# Shaping a nanobody for a DUF2849 protein

How does a binder grip a surface where acidic and basic side chains lie among nonpolar ones? Charged groups need partners to repay the cost of leaving water, while nonpolar patches need a close fit. Our target, a DUF2849 domain-containing protein from Hyphomicrobiales, poses both problems across its helices, strands and loops.

Target sequence: MKVITANRLLDGEAVWLGANVTWVERLAFAEVYEGKEAVADALTVARQAEADQKIVGAYDMDVTVEDGVIAAKRLRERIRAAGPTTHPQLGKQSGLASA

Starting nanobody: QVQLVESGGGSAQPGGSLRLSCAVSGSFENIQAIGWFRQAPGKQRELVARISIKYGKTNYADSVKGRFTISRDNGWNTVYLQSNSLKPEDSAVYYCNVVKYYPETRRVEFYWGQGTQVTVSS

A model of the two together, with the target as the first chain:
């Protein structure tokens, strides 16, 4: 299973392709694609968004979906999804208590 | 690694014109887009105009559409902003901007010039 991710061109934030050609700031709201054709079609949508200067550097990334929860398979993608945002109260690391 | 030098700012009367220039030098590797942002006192920096290197497509803020035109020379050594029908609300520091994207690290970097002041009399 895959989701599509990119960086928003305006501010460089990590984003994921959501429903109705939206770019969401949280992995949890991403659209999940299964199969080569679905991923290829989603990448075509993302290339148009890049041409329209909404995002840059779109690619597919591996995820698992367990109990409706989307999780990145690779560590670098989990770190990226937890990274800083321009909305600290909604930030990708929001709700994590540091000891 | 990229140097950006703006010029062409100054004072104008309402309805006047200014042509801003951005000299781009250094490493052109990974440049995605070159453009202009502006910042008025007490406001956030906002996009004015941008042109994609890969696609050649332009993008404008709604507030400047039909009045401002972004262009470039063939080598991308200079990017221009032709600013026509200037209004007092166009007064700001104008910054040239380069956006780079690094696929190996999935990182976006922003490069800024020092800015050039545009002042439109009221």
């Amino acid at each position: 299973m895959k989701v599509i991710t990119a960086n928003r061109l305006l501010d460089g934030e990590a984003v994921w392709l959501g429903a109705n050609v939206t770019w969401v700031e949280r992995l949890a709201f991403a659209e999940v694609y299964e199969g080569k054709e679905a991923v290829a079609d989603a990448l075509t949508v993302a290339r148009q968004a890049e041409a329209d200067q909404k995002i840059v550097g779109a690619y597919d990334m591996d995820v698992t979906v367990e109990d409706g929860v989307i999780a990145a398979k690779r560590l670098r993608e989990r770190i990226r999804a937890a990274g800083p945002t321009t909305h600290p109260q909604l930030g990708k690391q929001s709700g994590l208590a540091s000891a | 690694q990229v140097q950006l030098v703006e010029s062409g700012g100054g004072s104008a009367q309402p309805g006047g014109s200014l042509r801003l220039s951005c000299a781009v030098s250094g490493s052109f590797e990974n440049i995605q887009a070159i453009g202009w942002f502006r910042q008025a006192p007490g406001k956030q920096r906002e996009l004015v105009a941008r042109i994609s290197i890969k696609y050649g497509k332009t993008n404008y803020a709604d507030s400047v559409k039909g009045r401002f035109t972004i262009s470039r020379d063939n080598g991308w050594n200079t990017v221009y902003l032709q600013s026509n029908s200037l209004k007092p609300e166009d007064s700001a520091v104008y910054y040239c901007n380069v956006v780079k994207y690094y696929p190996e690290t999935r990182r976006v970097e922003f490069y800024w010039g020092q800015g050039t002041q545009v002042t439109v009399s009221s």

All structures and outcomes here are a model's predictions, plausible but untested by experiment. Residues are numbered sequentially along each chain, not by an antibody scheme. Each change is made to the working design, the best so far, which is initially the starting nanobody.

## Arg106 to His

Checked in silico, Arg106 to His looks like a wash. In the binder's CDR3 loop, Arg106 rests against target Tyr59, close to the like charge of target Arg76. His keeps the Tyr59 contact without that repulsion, and the pose shifts, pairing binder Lys54 with target Glu50. These apparent gains bring no net benefit, so Arg stays.

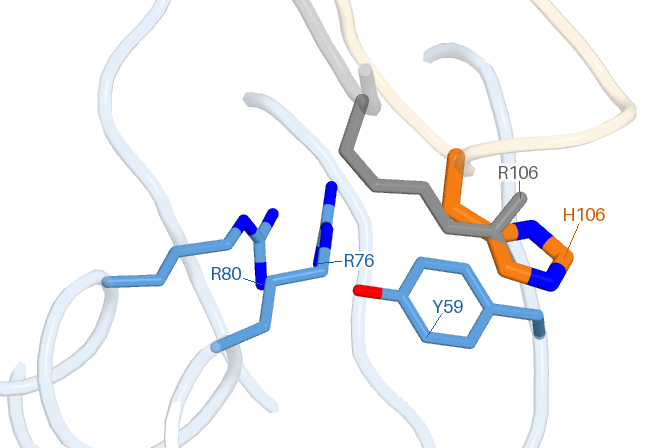
Binder Arg106 (gray) to His (orange), with target Tyr59, Arg76 and Arg80 (blue). Throughout, dashed lines are the polar contacts of just the one model drawn; the description keeps to bonds found in a majority of the models.

## Lys57 to Arg

Predicted binding is preserved when Lys57 becomes Arg. This CDR2 lysine forms a salt bridge with target Asp52 and uses its backbone to hydrogen-bond to target Gln53. Arg keeps both and adds a hydrogen bond to the backbone of target Ala51. Either cation seems to serve, and Lys remains.

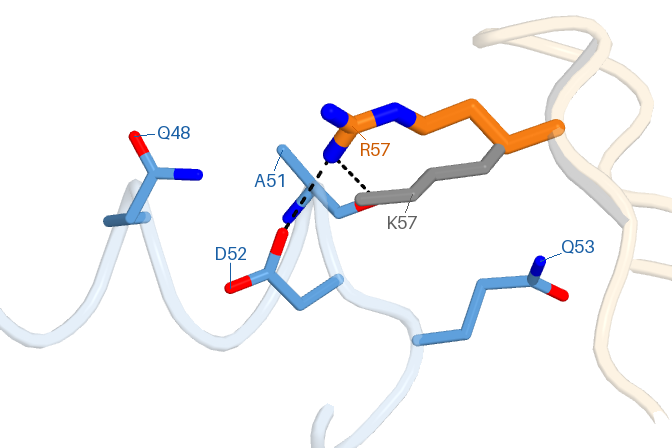
Lys57 to Arg, overlaid on the new pose, with target Ala51, Asp52 and Gln53.

## Tyr101 to Gln

Swapped into the working design, Tyr101 to Gln impairs predicted binding. The CDR3 tyrosine lies over target Val56 and Gly57, whereas with Gln the model cannot place the binder reliably. Glycine leaves backbone exposed, and a flexible amide probably covers it less well than a ring.

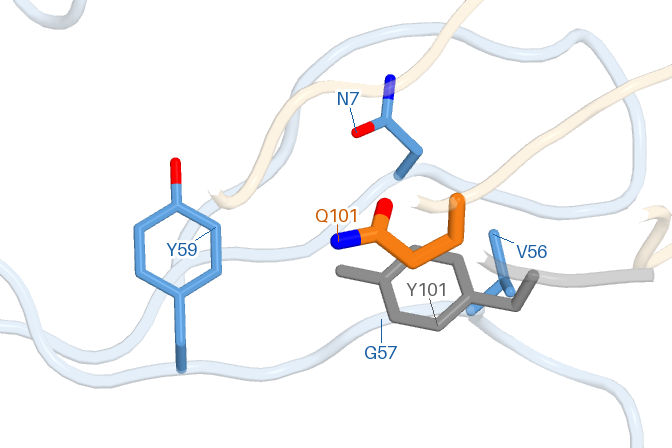
Tyr101 to Gln, with target Asn7, Val56, Gly57 and Tyr59.

## Gln32 to Tyr

By computation, Gln32 to Tyr looks neutral. In CDR1, Gln32 touches target Val56. Tyr also reaches target Leu9 and hydrogen-bonds to the backbone of target Glu50, while a shift in pose lets the backbone of binder Glu104 bond to target Arg76. The contacts do not explain the lack of gain, and Gln stays.

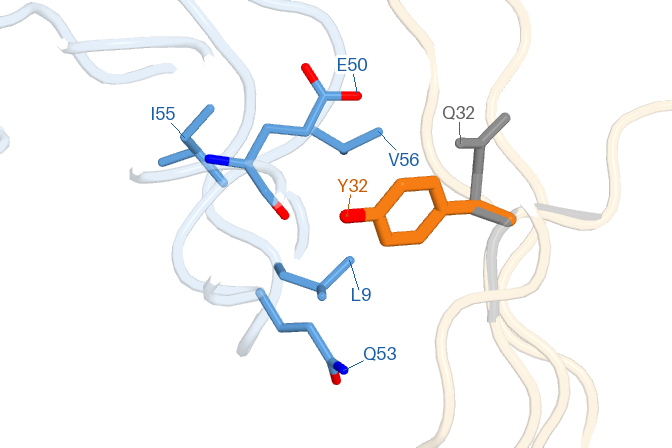
Gln32 to Tyr, overlaid on the new pose, with target Leu9, Glu50 and Val56.

## Tyr101 to Ile

Modelled binding is impaired when Tyr101 becomes Ile. The ring over target Val56 and Gly57 is gone, and no dependable pose emerges. Ile is nonpolar but short and branched, so hydrophobicity alone appears insufficient here.

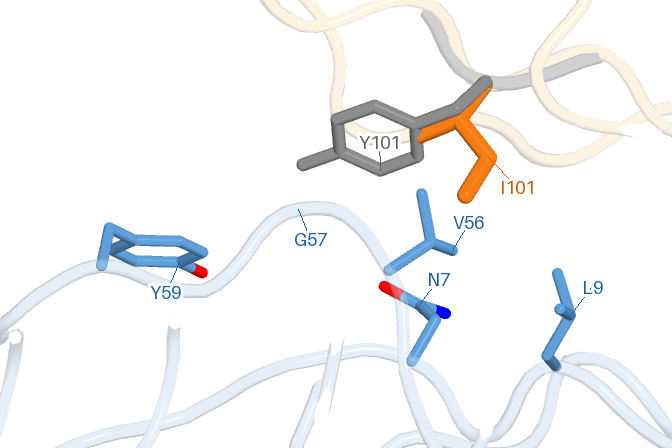
Tyr101 to Ile, overlaid on the earlier pose, with target Val56, Gly57 and Tyr59.

## Tyr101 to Trp

Introducing Trp for Tyr101 does not alter predicted binding. The larger ring keeps target Gly57 and trades Val56 for Tyr59, and the shifted pose brings binder Leu47 against target Leu10. Together with the Gln and Ile results, this suggests a need for a flat aromatic face. Tyr is retained.

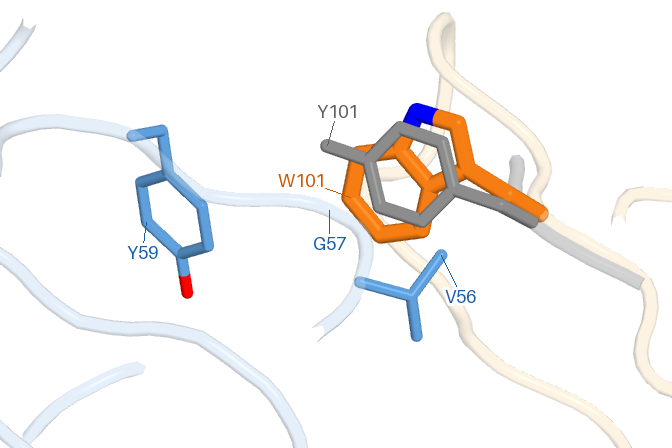
Tyr101 to Trp, overlaid on the new pose, with target Val56, Gly57 and Tyr59.

## Tyr55 to Ala

Evaluated in the model, Tyr55 to Ala looks like a downgrade. This CDR2 ring leans on Glu50 and Ala51 in a target helix. With only a methyl group left, the binder's placement becomes uncertain, probably because it no longer covers that surface.

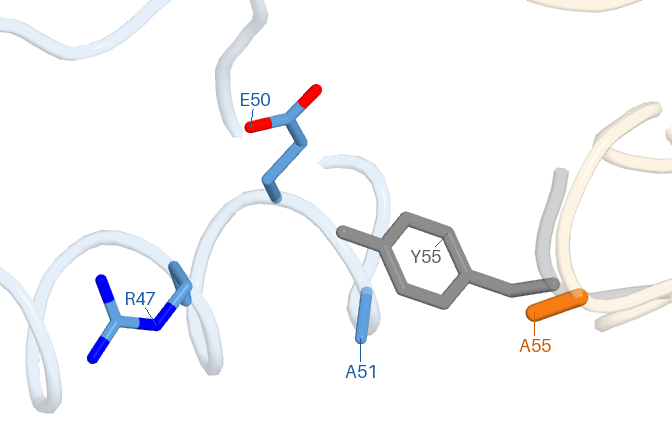
Tyr55 to Ala, overlaid on the earlier pose, with target Arg47, Glu50 and Ala51.

## Arg50 to Lys

Binding is expected to weaken when Arg50 becomes Lys. In CDR2, Arg50 lies against target Leu9 and hydrogen-bonds to both the side chain and backbone of target Gln53. Lys keeps the charge but yields no trustworthy pose. The reach and branched hydrogen bonding of the guanidinium group probably matter.

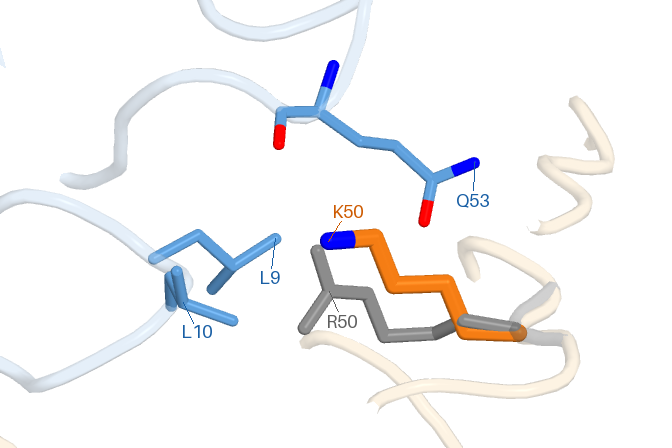
Arg50 to Lys, overlaid on the earlier pose, with target Leu9, Leu10 and Gln53.

## Tyr55 to Pro

Placed in the working design, Tyr55 to Pro reduces predicted binding. The ring against target Glu50 and Ala51 is removed, and the docking is unresolved. Proline may also strain the loop, but lost coverage is the simpler explanation because it fits Ala too.

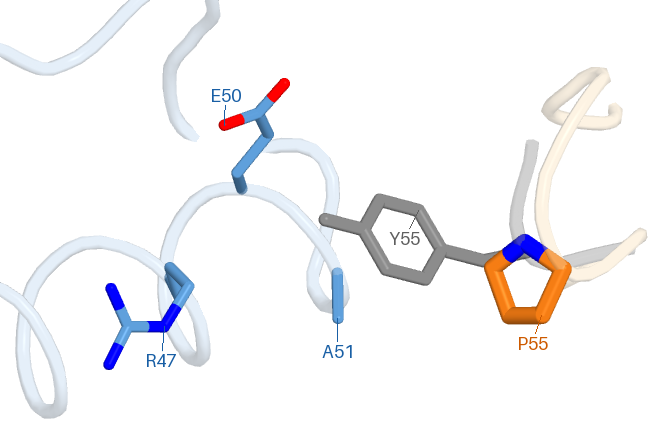
Tyr55 to Pro, overlaid on the earlier pose, with target Arg47, Glu50 and Ala51.

## Lys57 to Tyr

In silico, Lys57 to Tyr looks like a step down. Tyr cannot replace the salt bridge to target Asp52, and the model finds no convincing arrangement. Since Arg is tolerated, positive charge is the likely requirement.

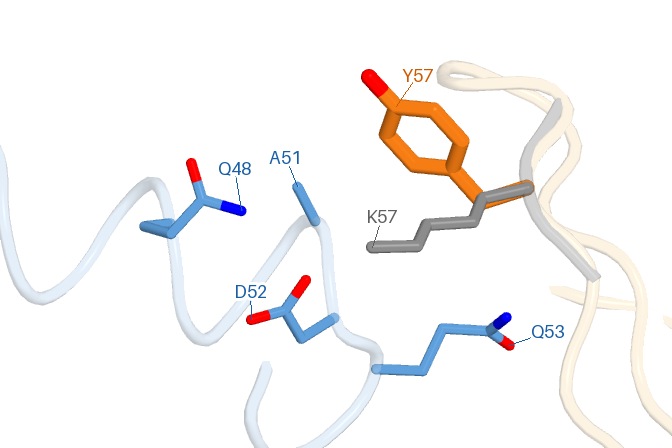
Lys57 to Tyr, overlaid on the earlier pose, with target Ala51, Asp52 and Gln53.

## Ile51 to Leu

Computed binding holds steady when Ile51 becomes Leu. This CDR2 residue only grazes target Gln53, and Leu makes no lasting contact. As the pose shifts, binder Lys54 pairs with target Glu50 while binder Val108 leaves target Gly12. These effects may cancel, and Ile stays.

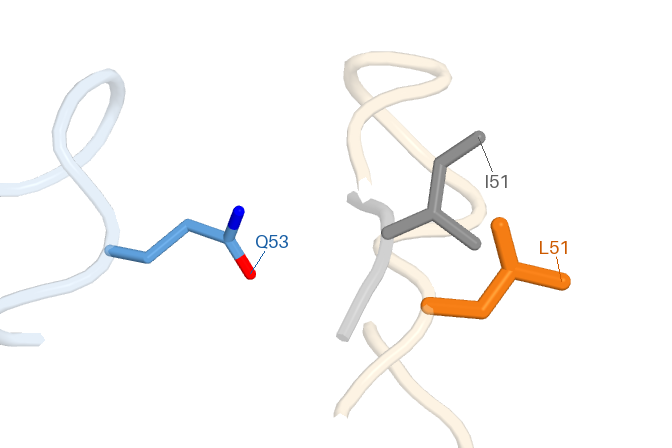
Ile51 to Leu, with target Gln53.

## Asn59 to Tyr

Changing binder Asn59 to Tyr leaves predicted binding about the same. Both side chains merely brush target Gln53 from CDR2, so the added ring apparently finds little to cover. Asn is kept.

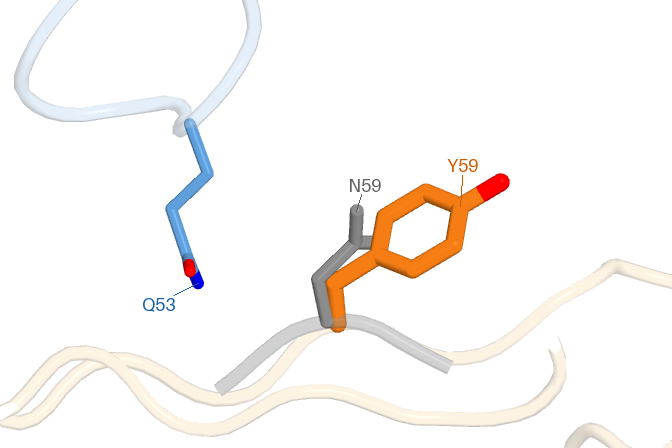
Binder Asn59 to Tyr, with target Gln53.

## Pro103 to Phe

Checked computationally, Pro103 to Phe looks like an upgrade. The CDR3 proline has no persistent target contact, whereas Phe meets the ring of target Tyr59. The pose adjusts, bringing binder Tyr101 against target Asn7 and binder Arg106 against target Arg80. The new aromatic contact plausibly helps, as may removing proline's backbone constraint. Phe103 joins the working design.

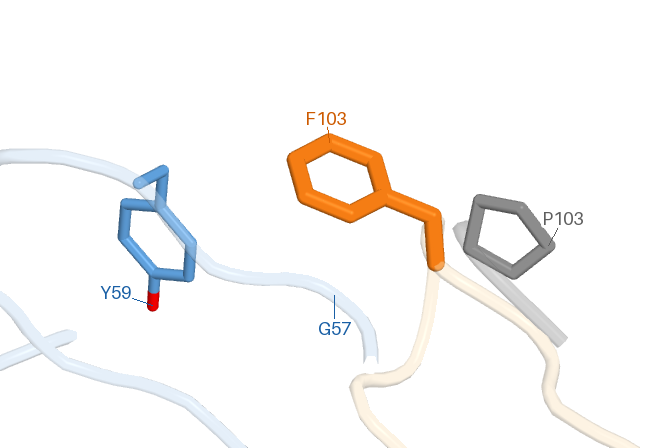
Pro103 to Phe, overlaid on the new pose, with target Gly57 and Tyr59.

## Arg106 to Tyr

Predicted binding is greatly impaired when Arg106 becomes Tyr. In the current pose, Arg106 hydrogen-bonds to target Asn7 and Tyr59, lies against Tyr59 and Arg80, and forms a salt bridge with Glu77, though it remains near Arg76. With Tyr, the model settles on no clear complex. This pose may depend on the salt bridge, and Arg stays.

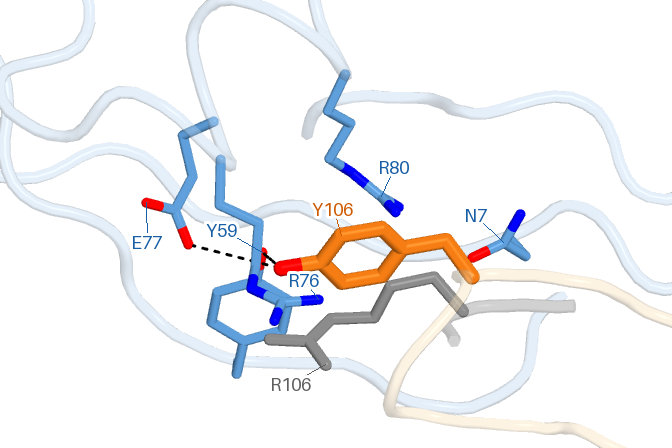
Arg106 to Tyr, with target Asn7, Tyr59, Arg76, Glu77 and Arg80.

## Lys100 to Leu

Substituted into the working design, Lys100 to Leu makes no real difference to modelled binding. Neither side chain engages the target consistently from this CDR3 position, which probably explains the indifference. Lys remains.

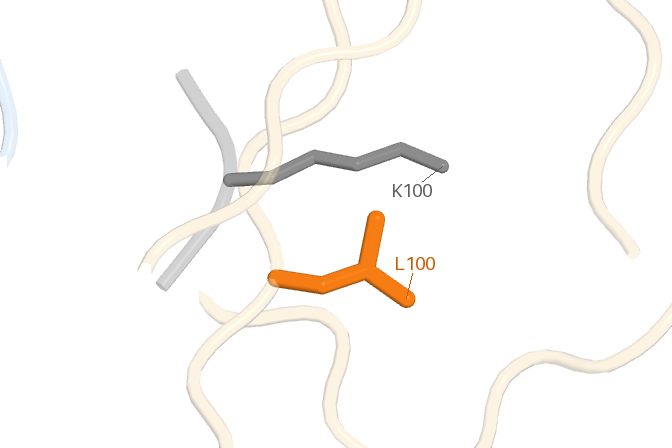
Lys100 to Leu, with no target residue close enough to be drawn.

## Ala33 to Leu

In the model, Ala33 to Leu looks like a large upgrade. The CDR1 alanine makes no sustained contact, but Leu reaches target Leu9 and Gln53, probably filling space with nonpolar surface.

The binder resettles, and its Lys54 forms a salt bridge with target Glu50. Binder Phe37, Arg50 and Ser52 lose their packing against target Leu10, Leu9 and Gln53, respectively, so a better fit can involve giving contacts up. Leu33 is carried forward alongside Phe103.

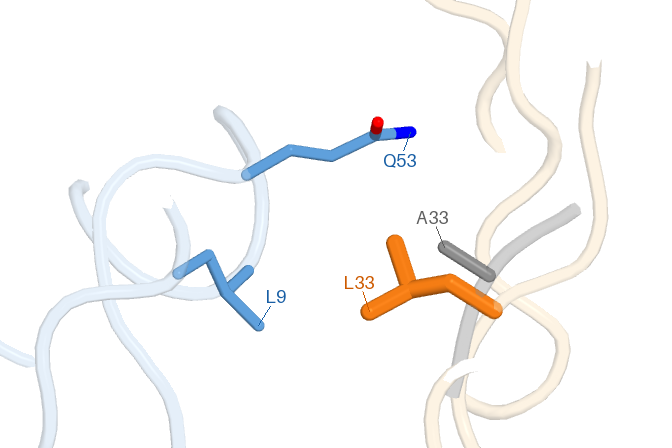
Ala33 to Leu, with target Leu9 and Gln53.

## Arg106 to Tyr, with Leu33 present

Predicted binding is improved when Arg106 becomes Tyr in this background. Here Arg106 has no salt bridge to target Glu77, yet still sits near target Arg76. Tyr preserves the contacts with target Asn7, Tyr59 and Arg80, and both rests against and hydrogen-bonds to Arg76. Binder Tyr101 gains a hydrogen bond to target Asn7, and the backbone of binder Phe103 gains one to Arg76. Binder Phe110 lets go of target Asp11.

Why does the same change now fare differently? Only Leu33 separates the two backgrounds. Its shifted pose probably leaves Arg106 with the repulsion but without the compensating salt bridge, so a neutral ring suits the target's arginines better. Tyr106 is kept.

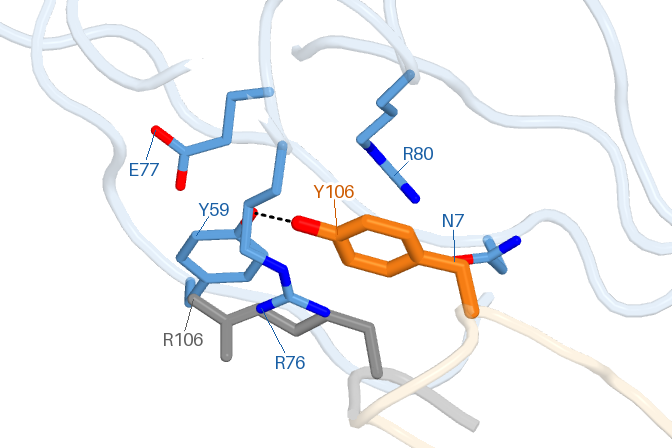
Arg106 to Tyr, with target Asn7, Tyr59, Arg76, Glu77 and Arg80.

## The resulting design

The best design combines Ala33 to Leu, Pro103 to Phe and Arg106 to Tyr. It is predicted to bind far better than the starting nanobody, and its interface is modelled with confidence.

Final sequence: QVQLVESGGGSAQPGGSLRLSCAVSGSFENIQLIGWFRQAPGKQRELVARISIKYGKTNYADSVKGRFTISRDNGWNTVYLQSNSLKPEDSAVYYCNVVKYYFETYRVEFYWGQGTQVTVSS

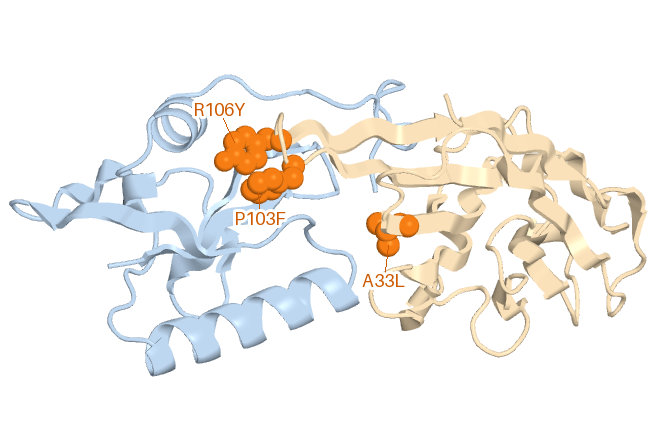
The final complex, with the target pale blue, the binder pale orange and the changed side chains as orange spheres.

## What this target wants from a binder

Around the target's acidic helix, the predictions favor Lys or Arg at binder position 57 for Asp52, Arg at 50 for Gln53, and a large side chain such as Tyr at 55 over Glu50 and Ala51. Binder Lys54 also pairs with target Glu50, though no change tests it directly. Nearby, nonpolar Leu at binder position 33 covers target Leu9 and Gln53.

In CDR3, the predictions favor aromatic rings: Tyr or Trp at 101 over target Gly57, Phe at 103 against target Tyr59, and, once Leu33 is present, Tyr at 106 against target Arg76 and Arg80.

They argue against shrinking position 55, removing the ring at 101 or the charge at 57, and putting Lys at 50. Changes at the peripheral positions 51, 59 and 100 offer little predicted gain. Finally, avoid judging a side chain apart from its background, because Tyr106 is disfavored while Arg106 still pairs with target Glu77.